# Shaping a minibinder against an HNH endonuclease

The target is an HNH endonuclease from Rhodospirillales.

Target sequence: MPVRTQPATLGPCPICGRPLIEGPSIDRHHWIPRSKGGSGWSTLHRICHKKIHSLFSEDTLAKEFSSAEALLAHPDIQTFVKWVRKQPPELIGRHAKPNRRRG

Starting binder sequence: QENLKDVDDAIDYFFREAERYGSRRMARRIYERLARRLSPRDANFLRSMYLIYLDELEKAEREALQ

Predicted complex (target, then binder):
């Protein structure tokens, strides 16, 4: 039997549509936070996940944006997606490297 | 530099240039220069991307320090 040693892409991100690639560029998003009894989650790009949490509290996400479709109806999410969909699928991950020289 | 009439182009330019230097000082300078040319709404969008970049840079520094 063949051994599955590496997963391929994980399919499209529900927010931006770019392929999800196993590694540091992806993250889990709980649609209803575990603190509120939720157990469902989706894999998103980390930059998408960070943007969502920059706009909305966990309470607001649970009450108003418990699905990707609800988020995609919001104009600030639409503006972000217009930009991020053109970016490499691994943007915000291994490519953010510190420079030891500081200003 | 390039024709940055669209906020999308400004954000793309920001990430491309900030990653070349990898420093908070240069990221701030790039951000401030771009933000002055944008509407308040577009500058706010750029600001959110700049802050996300700074957070990722800080995390990378922590991992390097162990």
């Amino acid at each position: 039997m063949p051994v599955r040693t590496q997963p391929a892409t994980l399919g499209p991100c529900p927010i931006c549509g770019r392929p999800l690639i196993e590694g540091p560029s992806i993250d889990r998003h709980h649609w209803i936070p575990r603190s509120k009894g939720g157990s469902g989650w989706s894999t998103l790009h980390r930059i998408c996940h960070k943007k969502i949490h920059s706009l909305f509290s966990e309470d607001t996400l649970a009450k108003e944006f418990s699905s990707a479709e609800a988020l995609l109806a919001h104009p600030d999410i639409q503006t972000f997606v217009k930009w991020v969909r053109k970016q490499p699928p691994e943007l915000i991950g291994r490519h953010a490297k510190p420079n030891r020289r500081r200003g | 530099q390039e024709n940055l009439k669209d906020v999308d182009d400004a954000i793309d330019y920001f990430f491309r240039e900030a990653e070349r230097y990898g420093s908070r000082r240069m990221a701030r300078r790039i951000y401030e220069r771009l933000a002055r040319r944008l509407s308040p709404r577009d500058a706010n969008f750029l600001r959110s991307m700049y802050l996300i970049y700074l957070d990722e840079l800080e995390k990378a520094e922590r991992e390097a320090l162990q």

All structures and outcomes here are computed predictions, and none has been checked by experiment.

## Helices 1 and 3 against the target's lysines

Is the binder variant Ser48 to Tyr predicted to strengthen or weaken binding? It is predicted to weaken it greatly, so the starting design remains the baseline. Ser48, on helix 3, hydrogen-bonds to the target's Lys51. With tyrosine there, the binder cannot be placed reliably, perhaps because the large ring does not fit where serine sits.

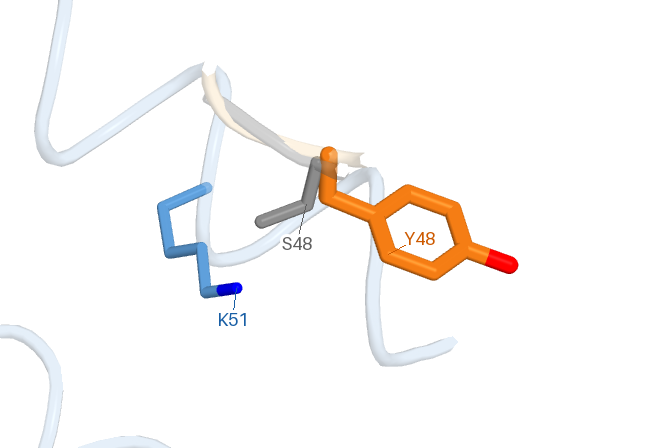
Ser48 to Tyr beside target Lys51, overlaid on the baseline pose, with the old side chain gray, the new one orange and target residues blue. These views use one predicted model apiece and draw its polar contacts as dashes; the description keeps to bonds found in a majority of the models.

Do Asp8 to Gln and Asp55 to Tyr strengthen the binder's hold on the target? No, predicted binding gets much weaker, and both are dropped. On helix 1, Asp8 forms salt bridges with target Lys82 and Lys86, while Asp55 on helix 3 pairs with target Lys50. The variant has no dependable pose. Removing two negative charges that face lysines is a plausible cause.

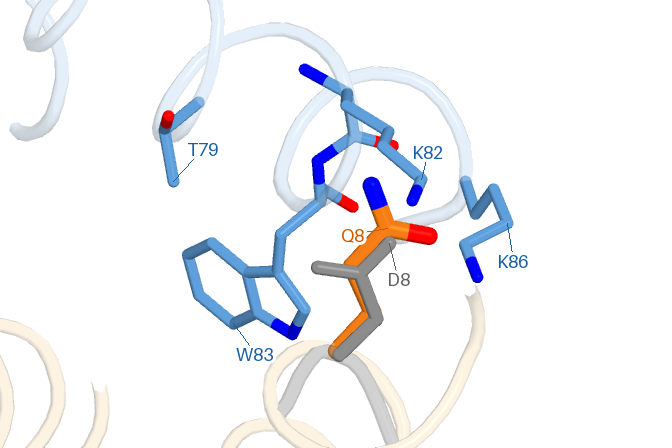
Asp8 to Gln, overlaid on the baseline pose, with target Thr79, Lys82, Trp83 and Lys86.

Is the interaction likely to be reinforced by Tyr53 to His and Ala60 to Asn, both on the binder's helix 3? Yes, it is predicted to be reinforced, and this variant becomes the baseline. Position 53 has no lasting target contact before or after, and Asn60 gains only a glancing one with target His95. The binder's Lys59 now rests against target Arg46 and no longer sits near the like charge of target Lys50. Reduced repulsion may help, but neither mutation can be credited alone.

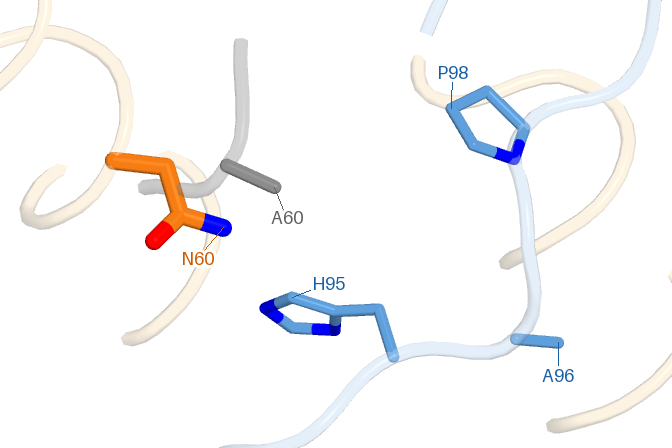
Ala60 to Asn with target His95, Ala96 and Pro98.

Are Phe45 to Val and Glu56 to Lys, on the same helix, harmful or helpful to the complex? They are predicted to be very harmful and are discarded. Phe45 lies against target Thr79, Phe80 and Trp83, and Glu56 forms salt bridges with target Arg46 and Lys50. No reliable complex emerges for the variant. Valine probably covers too little of the aromatic patch, while lysine would face two positive partners.

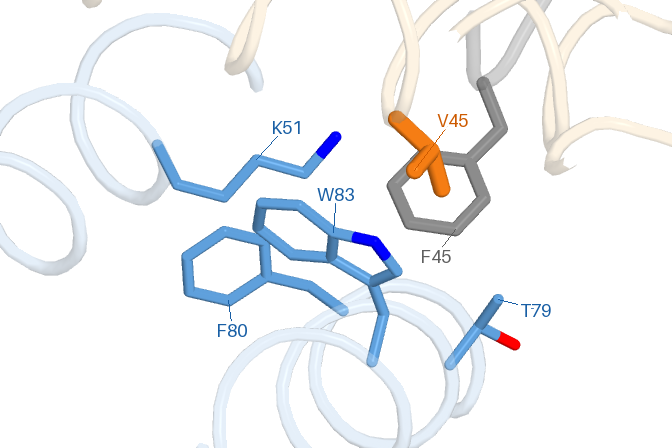
Phe45 to Val with target Lys51, Thr79, Phe80 and Trp83.

## The binder's loop and the target's aromatic patch

Does Gly22 to Glu, in a binder loop, damage the interface? Yes, binding is expected to suffer, so the baseline keeps glycine. Neither residue holds a target contact, and the only gain is binder Met49 meeting target Lys51. These contacts do not explain the decline.

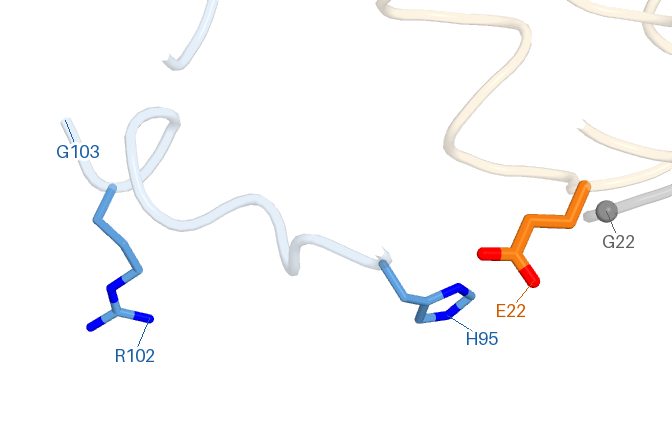
Gly22 to Glu with target His95, Arg102 and Gly103.

Is the binder variant with Ile11 to Leu and Phe45 to His predicted to bind more strongly or more weakly? More strongly, according to the prediction, and both mutations are carried forward. Leu11, on helix 1, leans on target Trp83 as isoleucine does. His45 gives up packing with target Thr79 and Trp83, keeps Phe80, and adds packing and a hydrogen bond with Lys51. A polar ring may suit this border between aromatic and charged residues. The binder's Arg41 also gains links to target Asp76 and Thr79, so the benefit may have several sources.

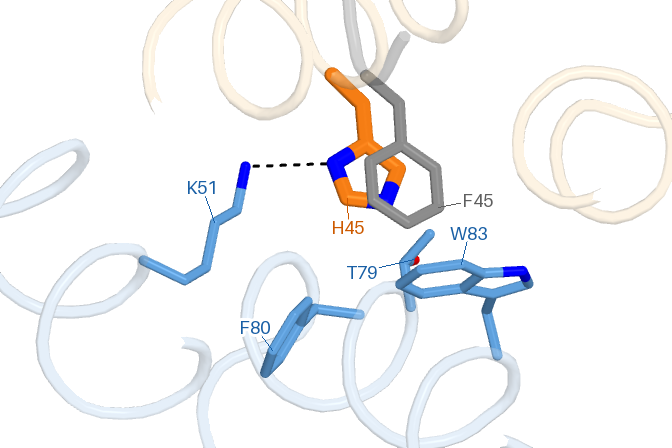
Phe45 to His with target Lys51, Thr79, Phe80 and Trp83.

## The target loop from Leu91 to Lys97

Do Glu19 to Tyr, Gly22 to Glu and Asn60 to Ala tighten the binder's hold? No, modelled binding gets weaker, and the baseline stands. Glu19, on helix 1, only grazes target Ala96, whereas Tyr19 lies along target Gly93, Arg94 and His95 and hydrogen-bonds to the Gly93 backbone. Glu22 and Ala60 gain contacts with target His95 and Arg94, respectively. However, binder Asp8 loses its salt bridge to target Lys82, and binder Lys59 its packing with target Arg46. These losses may outweigh the gains.

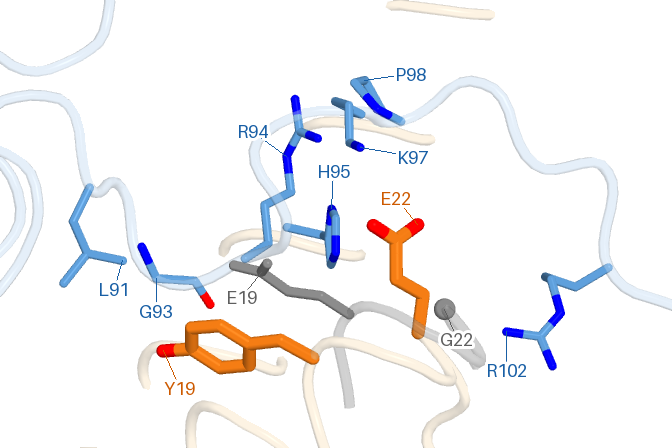
Glu19 to Tyr and Gly22 to Glu with target residues including Gly93, Arg94 and His95.

Are the binder mutations Glu19 to Tyr, Gly22 to Glu and His53 to Tyr likely to reinforce the interaction? Yes, the computed interaction improves, and all three enter the baseline. Tyr19 now nestles against target Leu91 and His95 and hydrogen-bonds to the Ile92 backbone. Glu22 reaches target Lys97, while position 53 skims target Ile92 with either ring. This variant differs from the previous one only in having Tyr53 and Asn60, which suggests that positions with little direct contact can influence how the binder meets this loop.

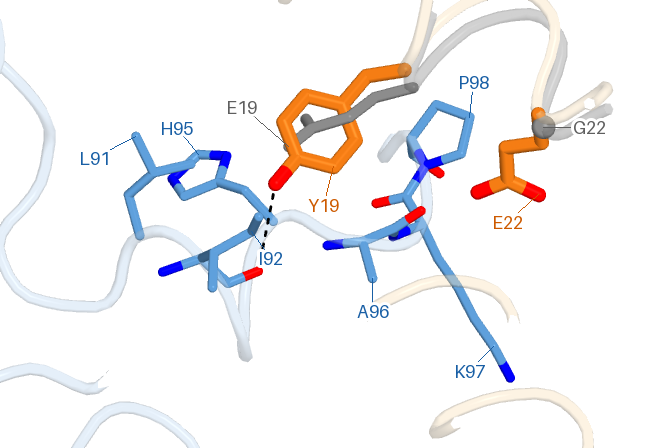
Glu19 to Tyr and Gly22 to Glu with target residues including Leu91, Ile92, His95 and Lys97.

## Polar links and packing along helices 1 and 3

Do Arg41 to Gln and Ser48 to Thr, on the binder's helix 3, harm or help the complex? They are predicted to harm it, and neither is kept. Arg41 forms a salt bridge with target Asp76 and hydrogen bonds with target Thr79 and the Pro75 backbone. The shorter, neutral glutamine hardly reaches Asp76. Thr48 preserves the bond to target Lys51 and adds contact with target Ser54, so position 41 is the likelier cause, though it is not isolated.

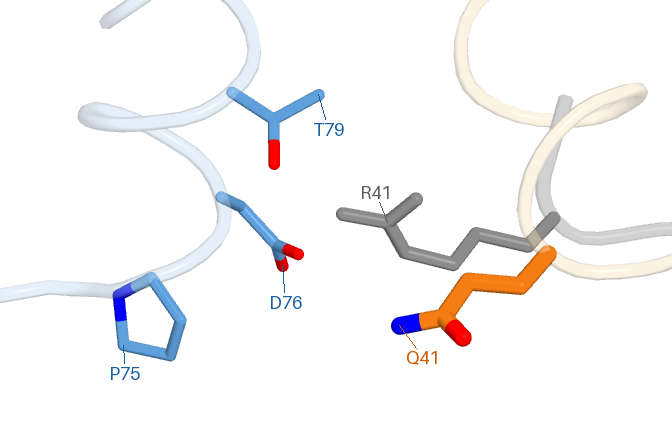
Arg41 to Gln with target Pro75, Asp76 and Thr79.

Would Leu11 to Val and Tyr19 to Met, on the binder's helix 1, damage the interface? Yes, predicted binding suffers badly, and the baseline is unchanged. Val11 still meets target Trp83, but Met19 retains none of tyrosine's contacts with target Leu91, Ile92 and His95. Losing the ring and its hydroxyl probably matters, although the shorter valine may contribute.

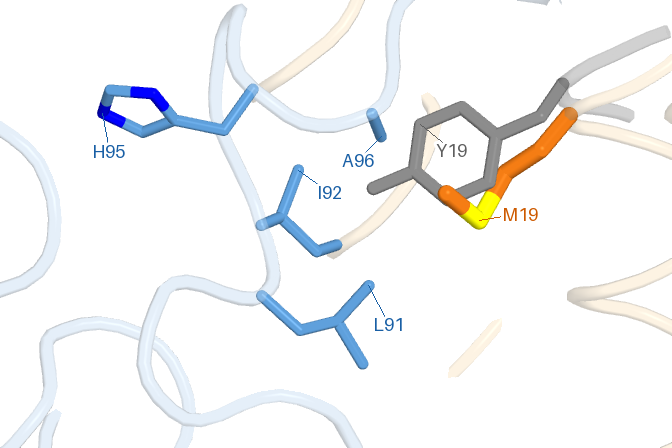
Tyr19 to Met with target Leu91, Ile92, His95 and Ala96.

Are Asp8 to Glu and Glu22 to Leu in the binder predicted to strengthen or weaken binding? They are predicted to weaken it sharply and are set aside. In the baseline, Asp8 pairs with target Lys82 and touches target Trp83, while Glu22 rests on target Lys97. The variant's placement is too uncertain to give new contacts. Glutamate may be too long at position 8 despite keeping the charge, or leucine may suit the loop poorly.

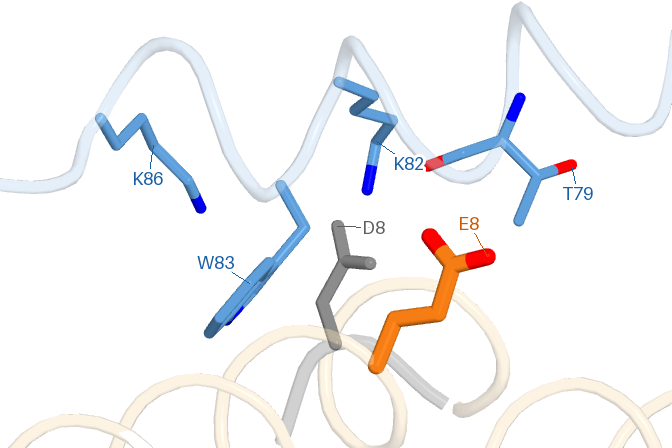
Asp8 to Glu, overlaid on the baseline pose, with target Thr79, Lys82, Trp83 and Lys86.

Do Leu11 to Ile and Tyr53 to Asn strengthen the binder's grip? No, computed binding gets far weaker, and both are dropped. Leu11 sits against target Trp83 and Tyr53 brushes target Ile92, but the variant finds no convincing pose. Earlier baselines tolerate Ile11, which casts suspicion on losing the ring at position 53, although isoleucine could behave differently in this background.

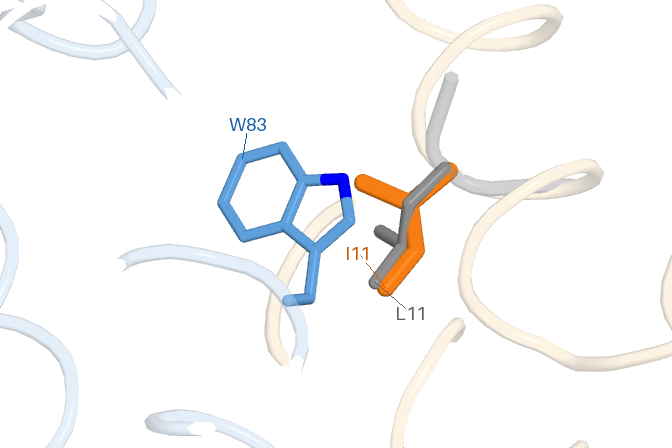
Leu11 to Ile with target Trp83.

## The end of helix 1 and the adjoining loop

Is the interaction likely to be reinforced by the binder's Glu22 to Asp? No, it is predicted to stay about the same, and Glu22 remains. The shorter aspartate keeps the negative charge but only just reaches target Lys97, so close packing there appears dispensable.

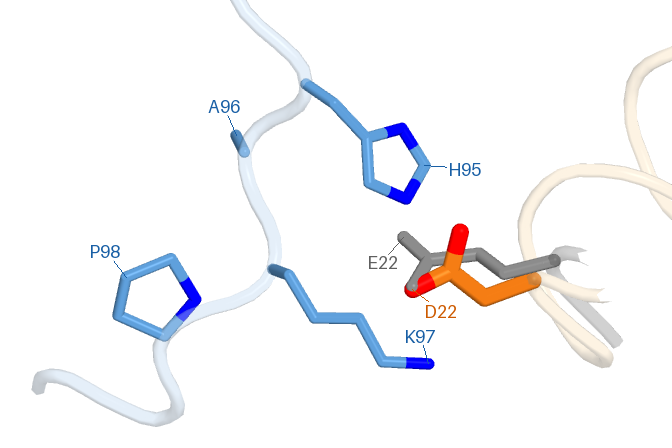
Glu22 to Asp with target His95, Ala96, Lys97 and Pro98.

Is Arg20 to Pro in the binder harmful or helpful to the complex? It is modelled as harmful, so arginine stays. Neither residue has a steady partner on the target. Elsewhere, binder Phe15 gains contact with target Ile92, and binder Arg41 loses its bond to the target's Pro75 backbone. Proline lacks the backbone hydrogen used in helical bonding, so it may act indirectly by distorting helix 1.

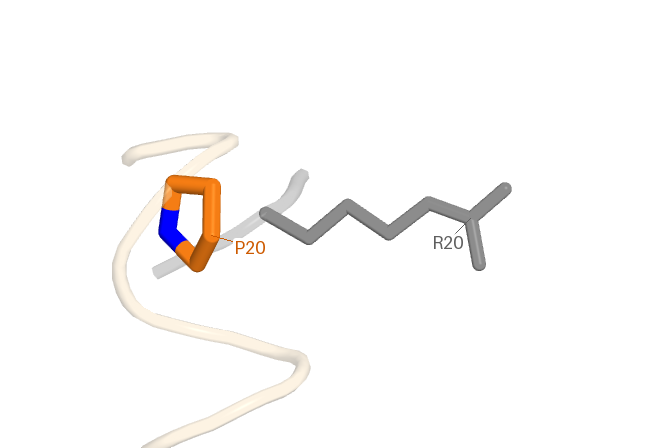
Arg20 to Pro, with no target residue near enough to be drawn.

Do the binder mutations Asp6 to Glu, Glu22 to Arg and Met49 to Ile damage the interface? Yes, binding is expected to suffer greatly, and none is kept. Loop residue 6 loses its salt bridge to target Lys82, and binder Asp8 switches from that lysine to target Lys86. Arg22 trades target Lys97 for faint contacts with Asn99 and Arg100. On helix 3, Ile49 keeps target Phe80 and Trp83 but loses Ile47, which the longer methionine reaches. Any of these changes could contribute.

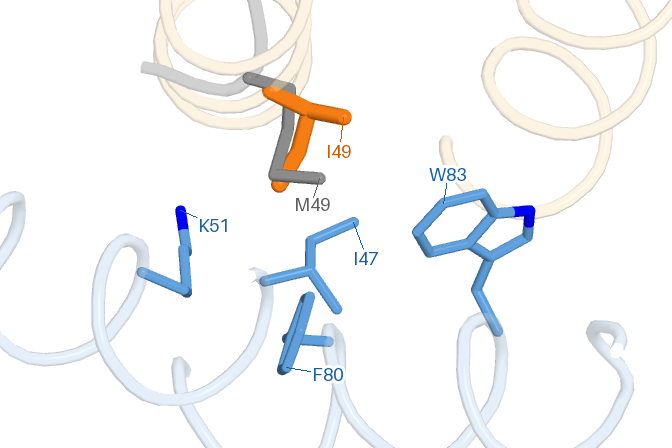
Met49 to Ile with target Ile47, Lys51, Phe80 and Trp83.

## Around the target's Thr79 and Lys50

Is the variant with Arg41 to Gln, Asp55 to Thr and Lys59 to Arg, all on the binder's helix 3, predicted to strengthen or weaken binding? It is predicted to weaken it severely, and the baseline stands. The mutations remove the charges that pair with target Asp76 and Lys50, while position 59, beside target Arg46 in the baseline, stays positive. No trustworthy pose results, plausibly because both salt bridges go at once.

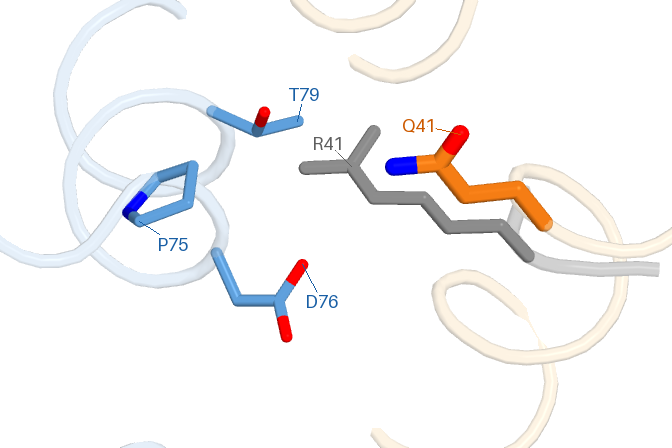
Arg41 to Gln, overlaid on the baseline pose, with target Pro75, Asp76 and Thr79.

Does Val7 to Ile, on helix 1, strengthen how the binder holds the target? Yes, predicted binding strengthens, and Ile7 joins the baseline. Valine lightly touches target Thr79, whereas isoleucine makes no persistent target contact, so the contacts leave this gain unexplained.

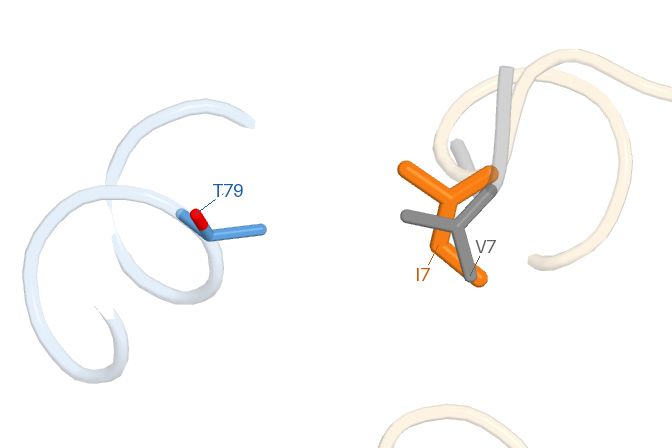
Val7 to Ile with target Thr79.

Is the binder's Asp55 to Ser likely to reinforce the interaction? No, it is predicted to undermine it heavily, so Asp55 stays. Neutral serine cannot replace the salt bridge to target Lys50, and the binder no longer settles into a reliable position. This single mutation suggests that losing Asp55 also contributes to the outcomes of the variants carrying Tyr55 and Thr55.

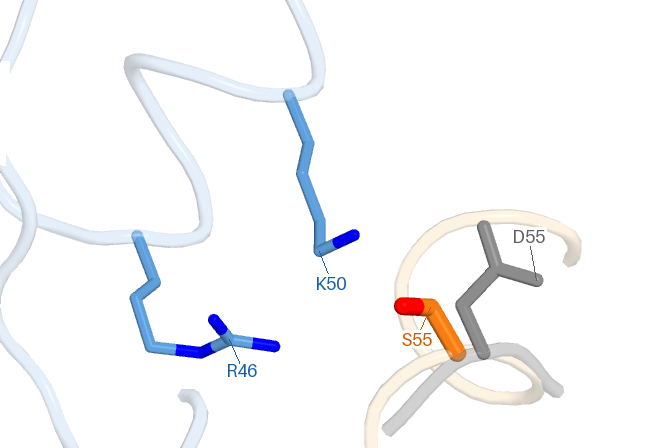
Asp55 to Ser, overlaid on the baseline pose, with target Arg46 and Lys50.

## What the target wants from a binder

The best design carries Val7 to Ile, Ile11 to Leu, Glu19 to Tyr, Gly22 to Glu, Phe45 to His and Ala60 to Asn. It is predicted to bind far better than the starting design, with a confidently modelled interface.

Final binder sequence: QENLKDIDDALDYFFREAYRYESRRMARRIYERLARRLSPRDANHLRSMYLIYLDELEKNEREALQ

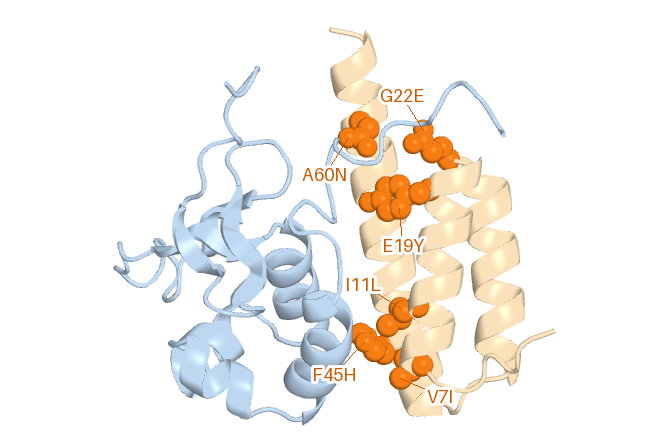
The final complex, with the target pale blue, the binder pale orange and side chains that differ from the start as orange spheres.

The predictions favor acidic binder residues opposite the target's positive charges: Asp8 at Lys82, Glu56 at Arg46 and, with the clearest evidence, Asp55 at Lys50. The target's Asp76 is best met by a long, positive side chain, the binder's Arg41.

They also favor covering target Trp83 with the binder's hydrophobic Leu11, Phe15 and Met49, the last extending to target Ile47 and Phe80. Beside target Lys51, a polar ring at binder position 45 and a small hydroxyl side chain at 48 supply hydrogen bonds. Binder Tyr19 suits the target loop around Leu91 when accompanied by Glu22, Tyr53 and Asn60.

The predictions argue against removing or reversing the paired charges, placing a bulky ring at binder position 48, or putting proline at position 20. Extra contacts alone do not ensure better predicted binding, and residues with little contact, such as the binder's Ile7, can still matter.